Scientist: The target is the DUF7674 domain-containing protein from Deminuibacter soli.

Target sequence: MNQYEVPALLADELPAIGAELKMVKSFGNVLGSVRIFTEYTNKMVAIHQLEMVKHCMCLAEQLYVKGNNLTRNAIENVFVYAISSMRCCCSKGEWQHIQSQMPVTLHSLYVQQVLKSGL

Starting minibinder sequence: SLEGLSGGERAEEIERRKAARAFLKEVLEEAEESILNKVKTPKDFRRYSKLYEQVREKKRRLQ

Backbone model:
Amino acid sequence: MNQYEVPALLADELPAIGAELKMVKSFGNVLGSVRIFTEYTNKMVAIHQLEMVKHCMCLAEQLYVKGNNLTRNAIENVFVYAISSMRCCCSKGEWQHIQSQMPVTLHSLYVQQVLKSGL
Amino acid sequence: SLEGLSGGERAEEIERRKAARAFLKEVLEEAEESILNKVKTPKDFRRYSKLYEQVREKKRRLQ
Repeated sequence: MNQYEVPALLADELPAIGAELKMVKSFGNVLGSVRIFTEYTNKMVAIHQLEMVKHCMCLAEQLYVKGNNLTRNAIENVFVYAISSMRCCCSKGEWQHIQSQMPVTLHSLYVQQVLKSGL
Repeated sequence: SLEGLSGGERAEEIERRKAARAFLKEVLEEAEESILNKVKTPKDFRRYSKLYEQVREKKRRLQ
């Protein structure tokens, strides 16, 4: 998946951010695209749109698995980092539900981040 | 370390460290429970086994 396919996939799957993604699509700006996508996912968590949160987690997994090194780095350093902070917006049950719906590769990245935190 | 801190500063730092430890322990407990709920097959176990052991070990160290 090349640098132009990332914003295209996200715009197709997440029409609500399509206009913002078009602003960066012509430059192949993967990091900018992942930031816009991450902000959208944060908003969906904050308003408890859990089916959309699940969809966003699946998209992040797809980007990580099929992406190049730039895309994988953006998912790890922008998306997963933001997921680690979402816990504060969730009830205990909601957070466990969100974790249960994460695809395995993405969830493994989250757990690795937890293990690195707090030294 | 607590060295060089005043009595008031030392007390605040001790409470901050207790809170951080309690927070991390809770997050590790949630991660452990989530792994257990996701592991349904031997393939799932192979994917998670190392992470599961690391979570348990770090959780144990935080007692």

Colleague: Every structure and effect described here comes from computation rather than measurement.

Scientist: Is the E30Q version a better binder than the starting design?

Colleague: No, it's predicted to be a poorer one. E30, on the binder's first helix, forms a salt bridge with target R87. Glutamine keeps a hydrogen bond to the target backbone at Q96 and adds one at K92, but has no charge to pair with the arginine. That suggests the negative charge matters here.

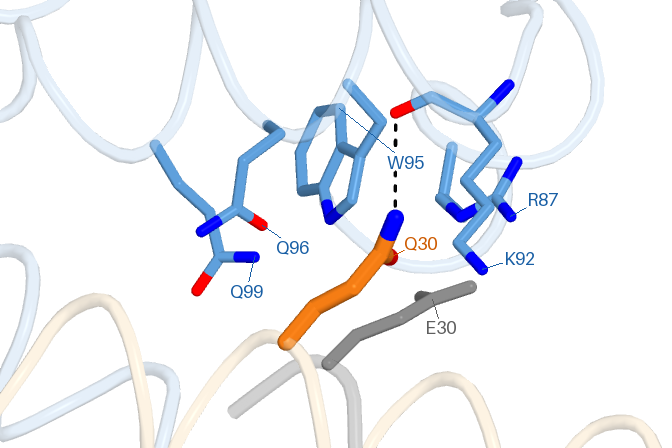
E30Q, with the old side chain in gray, the new one in orange and target R87, K92, W95, Q96 and Q99 in blue. Here and below, any dashes link polar atoms that lie close in one sampled model; the text goes by what most predictions agree on, which may be fewer bonds.

Scientist: If a candidate with L28P, E30Q, E33L and L51S were built, would it beat the running best?

Colleague: Probably not; it's expected to fall far short. No reliable bound arrangement emerges, so I can only infer why. Proline may disrupt the binder's first helix, E30Q again removes a charge, and serine replaces a second-helix leucine that rested against target S108, V111 and Q112.

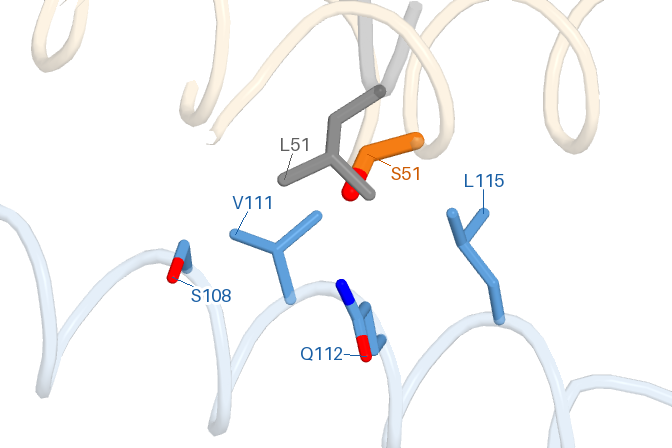
L51S beside target S108, V111, Q112 and L115.

Scientist: How do E26R, E30D, E33D and I35M alter the way the binder recognises the target?

Colleague: Predicted recognition worsens. Binder E26 paired with target R87 and K92, whereas arginine, sharing their positive charge, finds no lasting contact. Binder D30 is still acidic but loses the bridge to target R87, perhaps because it is shorter. The binder's M35 does settle against target V111.

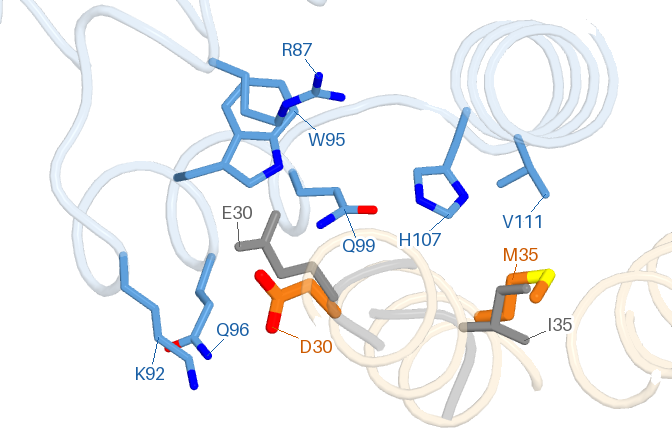
E30D and I35M with target R87, K92, Q96, H107 and V111.

Scientist: Verdict on V27W, L28I, K38Q and Y48S together?

Colleague: Detrimental, by the prediction. Binder W27 spreads over more of the surface and hydrogen-bonds to target Y110. However, the binder's I28 only grazes target V114, its Q38 lacks lysine's bond to the backbone of target S100, and its S48 falls out of contact. No single change can be blamed.

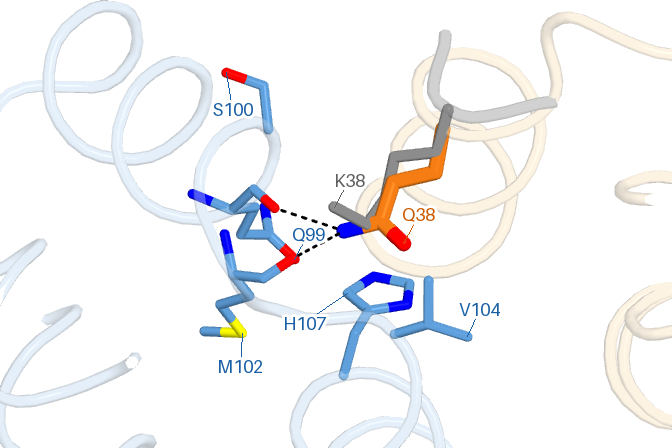
K38Q near target Q99, S100, M102 and H107.

Scientist: Following S34A, Y48P, L51M and K58M, how does the binder compare with the running best?

Colleague: It's predicted to bind far worse. Binder positions 34 and 48 both lose hydrogen bonds to target H107, and methionine cannot replace the bonds from binder K58 to the backbone of target L115 and S117. A proline within the second helix may also distort the binder.

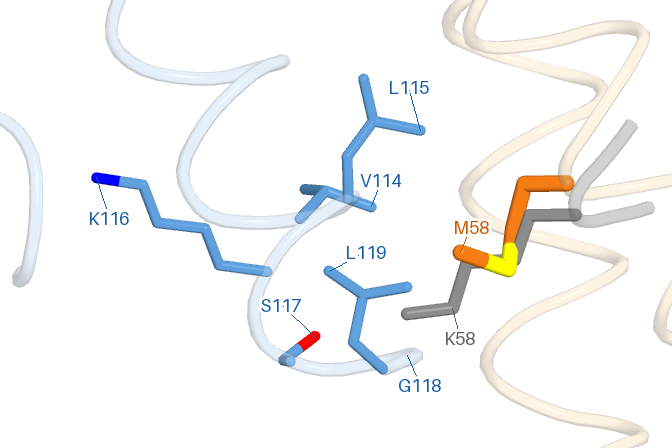
K58M with target L115, S117, G118 and L119.

Scientist: Is the Y48F version a better binder than the running best?

Colleague: No, they're predicted to be on par, so the starting design stays. Phenylalanine still lies against target V104, but without the hydroxyl it gives up the hydrogen bond to target H107. That bond appears dispensable, though a new one from binder E30 to target W95 might compensate.

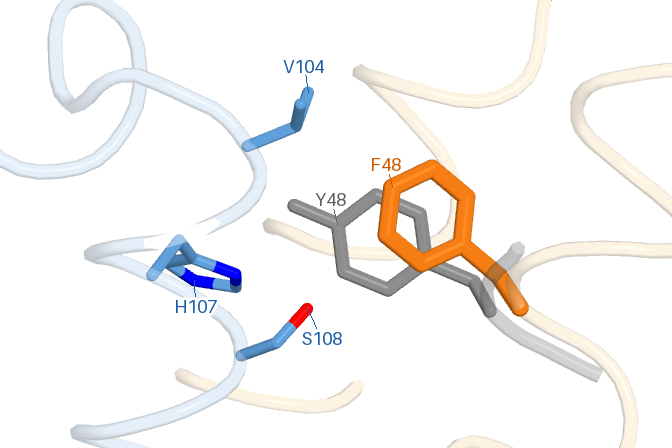
Y48F beside target V104, H107 and S108.

Scientist: Would a candidate carrying E33G, I35M, K38R and L51K beat the running best?

Colleague: Probably not; its modelled binding falls short. The contacts don't show why: binder R38 keeps lysine's bonds to the target backbone, and binder K51 adds a hydrogen bond to target S108. Possible costs are a helix-loosening glycine and a charge placed beside the target's nonpolar V111 and L115.

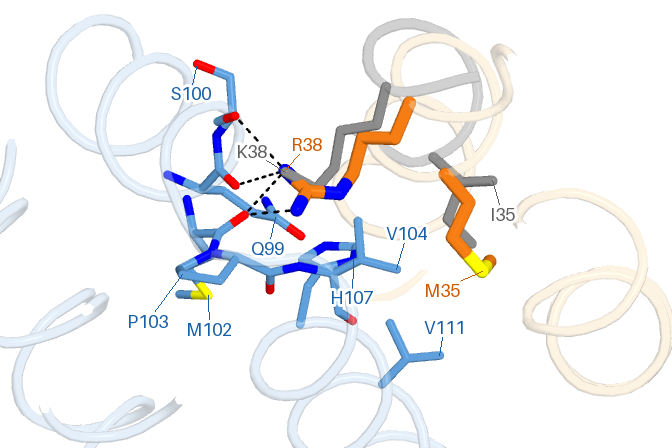
K38R and I35M with target Q99, S100, M102, H107 and V111.

Scientist: What does K38Y do to recognition of the target?

Colleague: Computed recognition worsens sharply. The binder's lysine hydrogen-bonds to the backbone of target Q99, S100 and M102, where a helix ends. Tyrosine gains contact with target V104 but drops the bond to S100. Exposed carbonyls at a helix end probably suit a flexible, positive side chain better than a neutral ring.

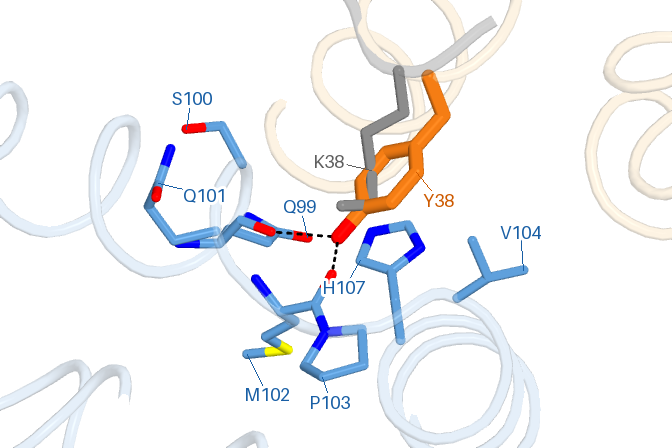
K38Y among target Q99, S100, M102, V104 and H107.

Scientist: Verdict on Y48D?

Colleague: Beneficial in the prediction, so this becomes the running best. Aspartate only brushes target V104 and gives up tyrosine's contacts with target H107, and binder R47 loses its bond to target T105. Meanwhile, binder A31 now meets target V111. Removing the ring may let the helices seat differently, but the contacts don't fully explain the gain.

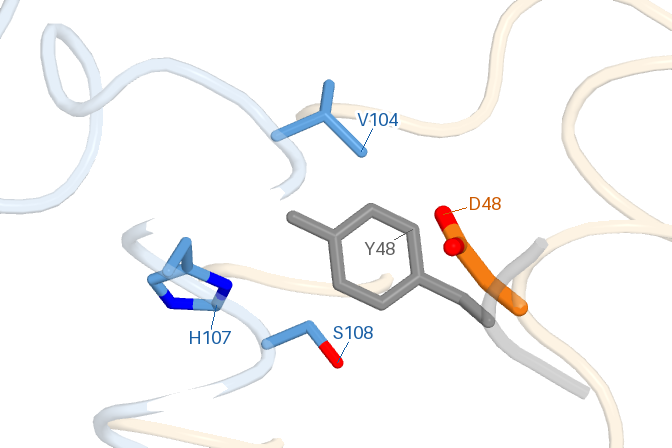
Y48D next to target V104, H107 and S108.

Scientist: With I35L, K38G, L51Y and K58L added to the Y48D design, how does binding compare?

Colleague: It's expected to be much worse, and the binder can't be placed on the target with confidence. Binder K38 and K58 both bonded to the target backbone, which neither replacement can do through a side chain. Tyrosine may also be too bulky at binder position 51.

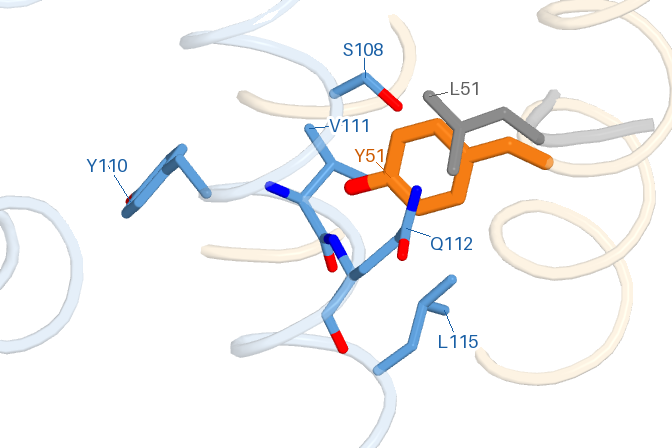
L51Y, with the variant laid onto the earlier design's pose, near target S108, Y110, V111, Q112 and L115.

Scientist: Do K25L, E29A, A31I and K38R make a better binder than the running best?

Colleague: Yes, it's predicted to be better, and all four are carried forward with Y48D. Binder A31 touched only target V111, while the larger isoleucine also reaches Y110 and V114. Binder R38 lies against target H107 but lacks the backbone bonds here, and binder positions 25 and 29 make no consistent contact. Fuller nonpolar packing is a plausible cause, though no candidate isolates it.

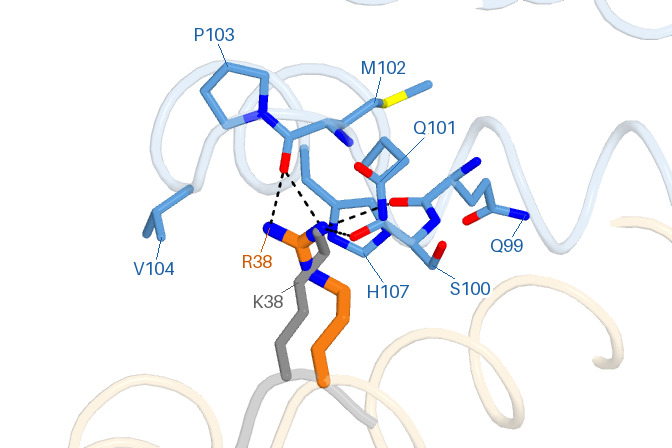
K38R with target Q99, S100, M102 and H107.

Scientist: Assuming the K59M variant were built, would it beat the running best?

Colleague: Most likely, yes, according to the prediction, and it becomes the new running best. Neither residue at this second-helix position holds a contact with the target, but the binder shifts. Its F23 now nestles against target R87, V114 and L119, while its V27 and L28 leave target V114. The effect seems indirect, and the contacts don't reveal what causes the shift.

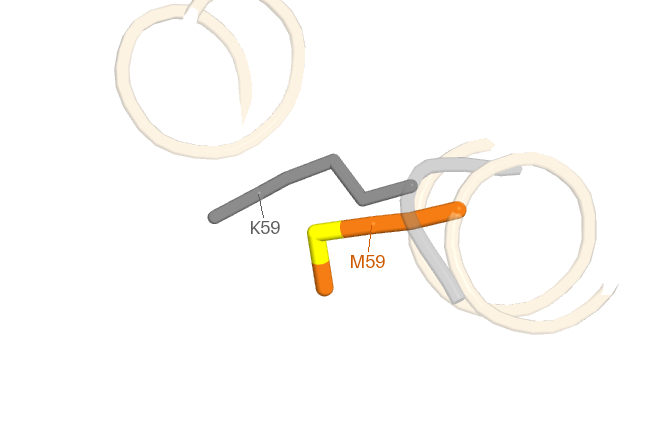
K59M, with no target residue close enough to be drawn.

Scientist: How does R47T alter recognition?

Colleague: Predicted recognition is essentially unchanged, and the change isn't kept. Binder R47 hydrogen-bonds to target V104, T105 and S108, whereas threonine hardly reaches S108. Neighbours may make up the difference, since binder D44 now touches target V104 and binder D48 bonds to target S108.

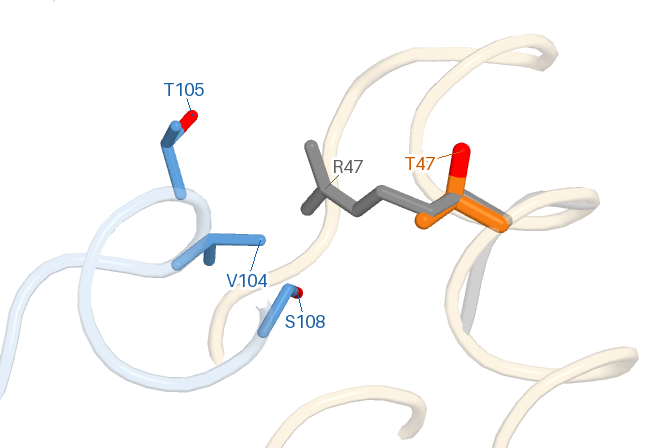
R47T beside target V104, T105 and S108.

Scientist: Verdict on F23Q, E33Y, D48E and K58R?

Colleague: Strongly detrimental, as computed. Binder Q23 gains a bond to target Y110 but loses phenylalanine's contact with L119, and binder R58 lacks the bond to the backbone of target S117. Salt bridges from binder E26 to target K92 and from binder E30 to target R87 also disappear. The cost may be spread across the interface.

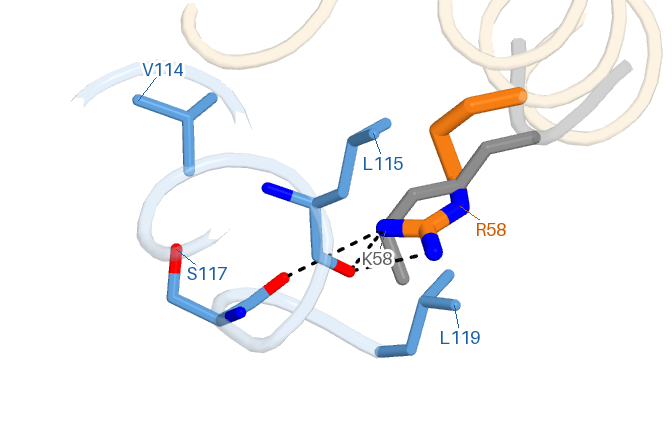
K58R with target V114, L115, S117 and L119.

Scientist: Following L51F alone, how does the binder compare with the running best?

Colleague: It's predicted to bind far worse, with no trustworthy placement on the target. The binder's leucine fits against S108, V111 and Q112 along a target helix. Phenylalanine is also nonpolar, so the likely problem is shape: a broad, rigid ring may not fit between the helices.

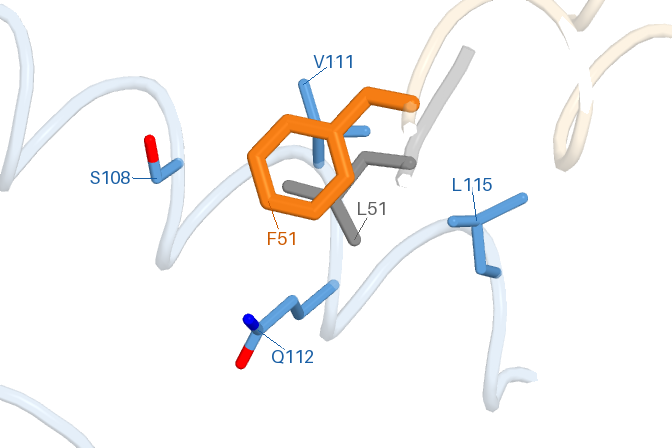
L51F near target S108, V111, Q112 and L115.

Scientist: Is the E26L version a better binder?

Colleague: No, the prediction puts them level, so the binder keeps E26. Leucine gives up the salt bridges with target R87 and K92 and only skims R87. Those bridges may contribute little, as is common for charge pairs that compete with water.

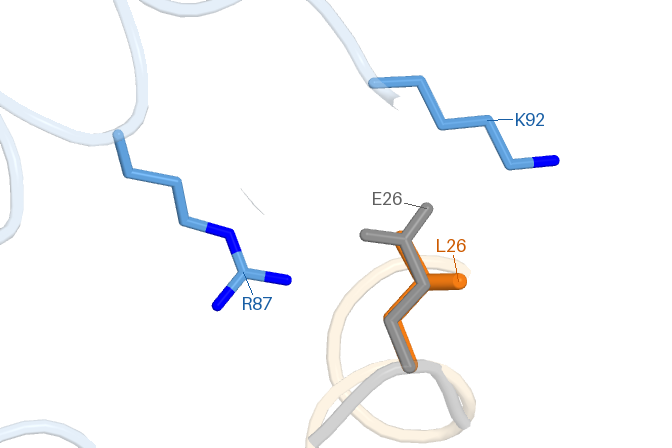
E26L beside target R87 and K92.

Scientist: If the I31M variant were built, would it beat the running best?

Colleague: Probably not; it's expected to fall well short. In the running best, binder I31 rests on target V111. Methionine also reaches target Y110 and V114, but the binder moves: its F23 leaves target V114, its V27 leaves target V111, and its E30 loses a bond to target W95. The longer side chain may gain contacts at its neighbours' expense.

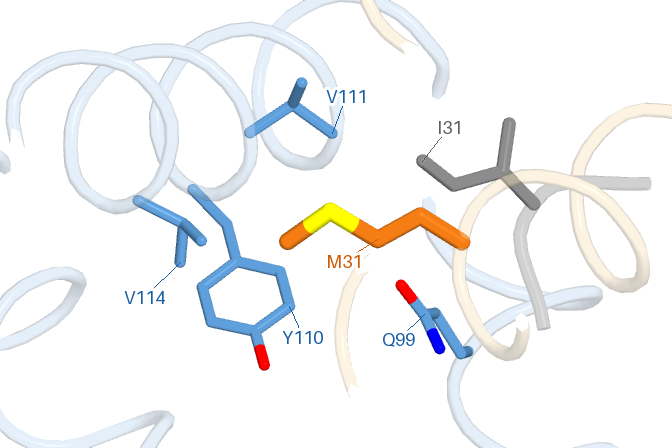
I31M, with the old binder laid onto the new pose, near target Q99, Y110, V111 and V114.

Scientist: Which design is best overall?

Colleague: The one carrying K25L, E29A, A31I, K38R, Y48D and K59M. It's predicted to bind far better than the start, with a confidently modelled interface.

Final sequence: SLEGLSGGERAEEIERRKAARAFLLEVLAEIEESILNRVKTPKDFRRDSKLYEQVREKMRRLQ

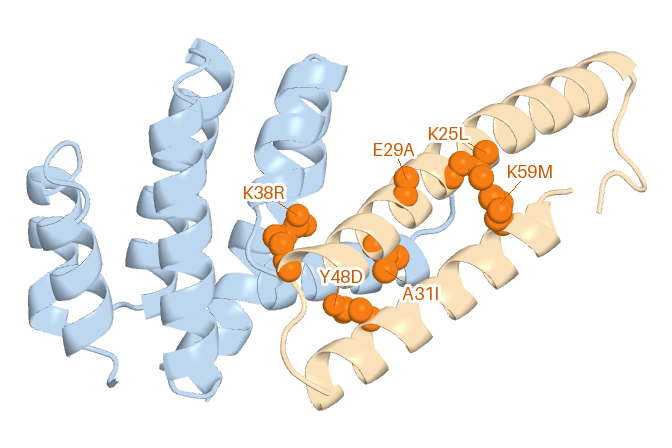
The whole final complex, with the target in pale blue, the binder in pale orange and side chains that differ from the start as orange spheres.

Scientist: So what does this target want from a binder?

Colleague: The predictions favor well-fitted nonpolar side chains along target V111, V114, L115 and L119, supplied by binder F23, L24, V27, I31, L51 and V55. Shape appears to matter, since leucine does much better than phenylalanine at 51, and isoleucine much better than methionine at 31.

Around that patch, they favor glutamate at binder position 30, facing target R87, and long, positive side chains that reach the target backbone. In the final design, binder R38 bonds to target Q99, S100 and M102, and binder K58 to target L115 and S117. The binder also fares better with aspartate than an aromatic ring at 48, and with methionine than lysine at 59, while its E26 and R47 each look replaceable.

The predictions argue against neutralising binder position 30, putting a ring at 38 or 51 and, less certainly, placing proline or glycine within the helices. Extra contacts at one position are a poor guide unless the rest of the interface holds.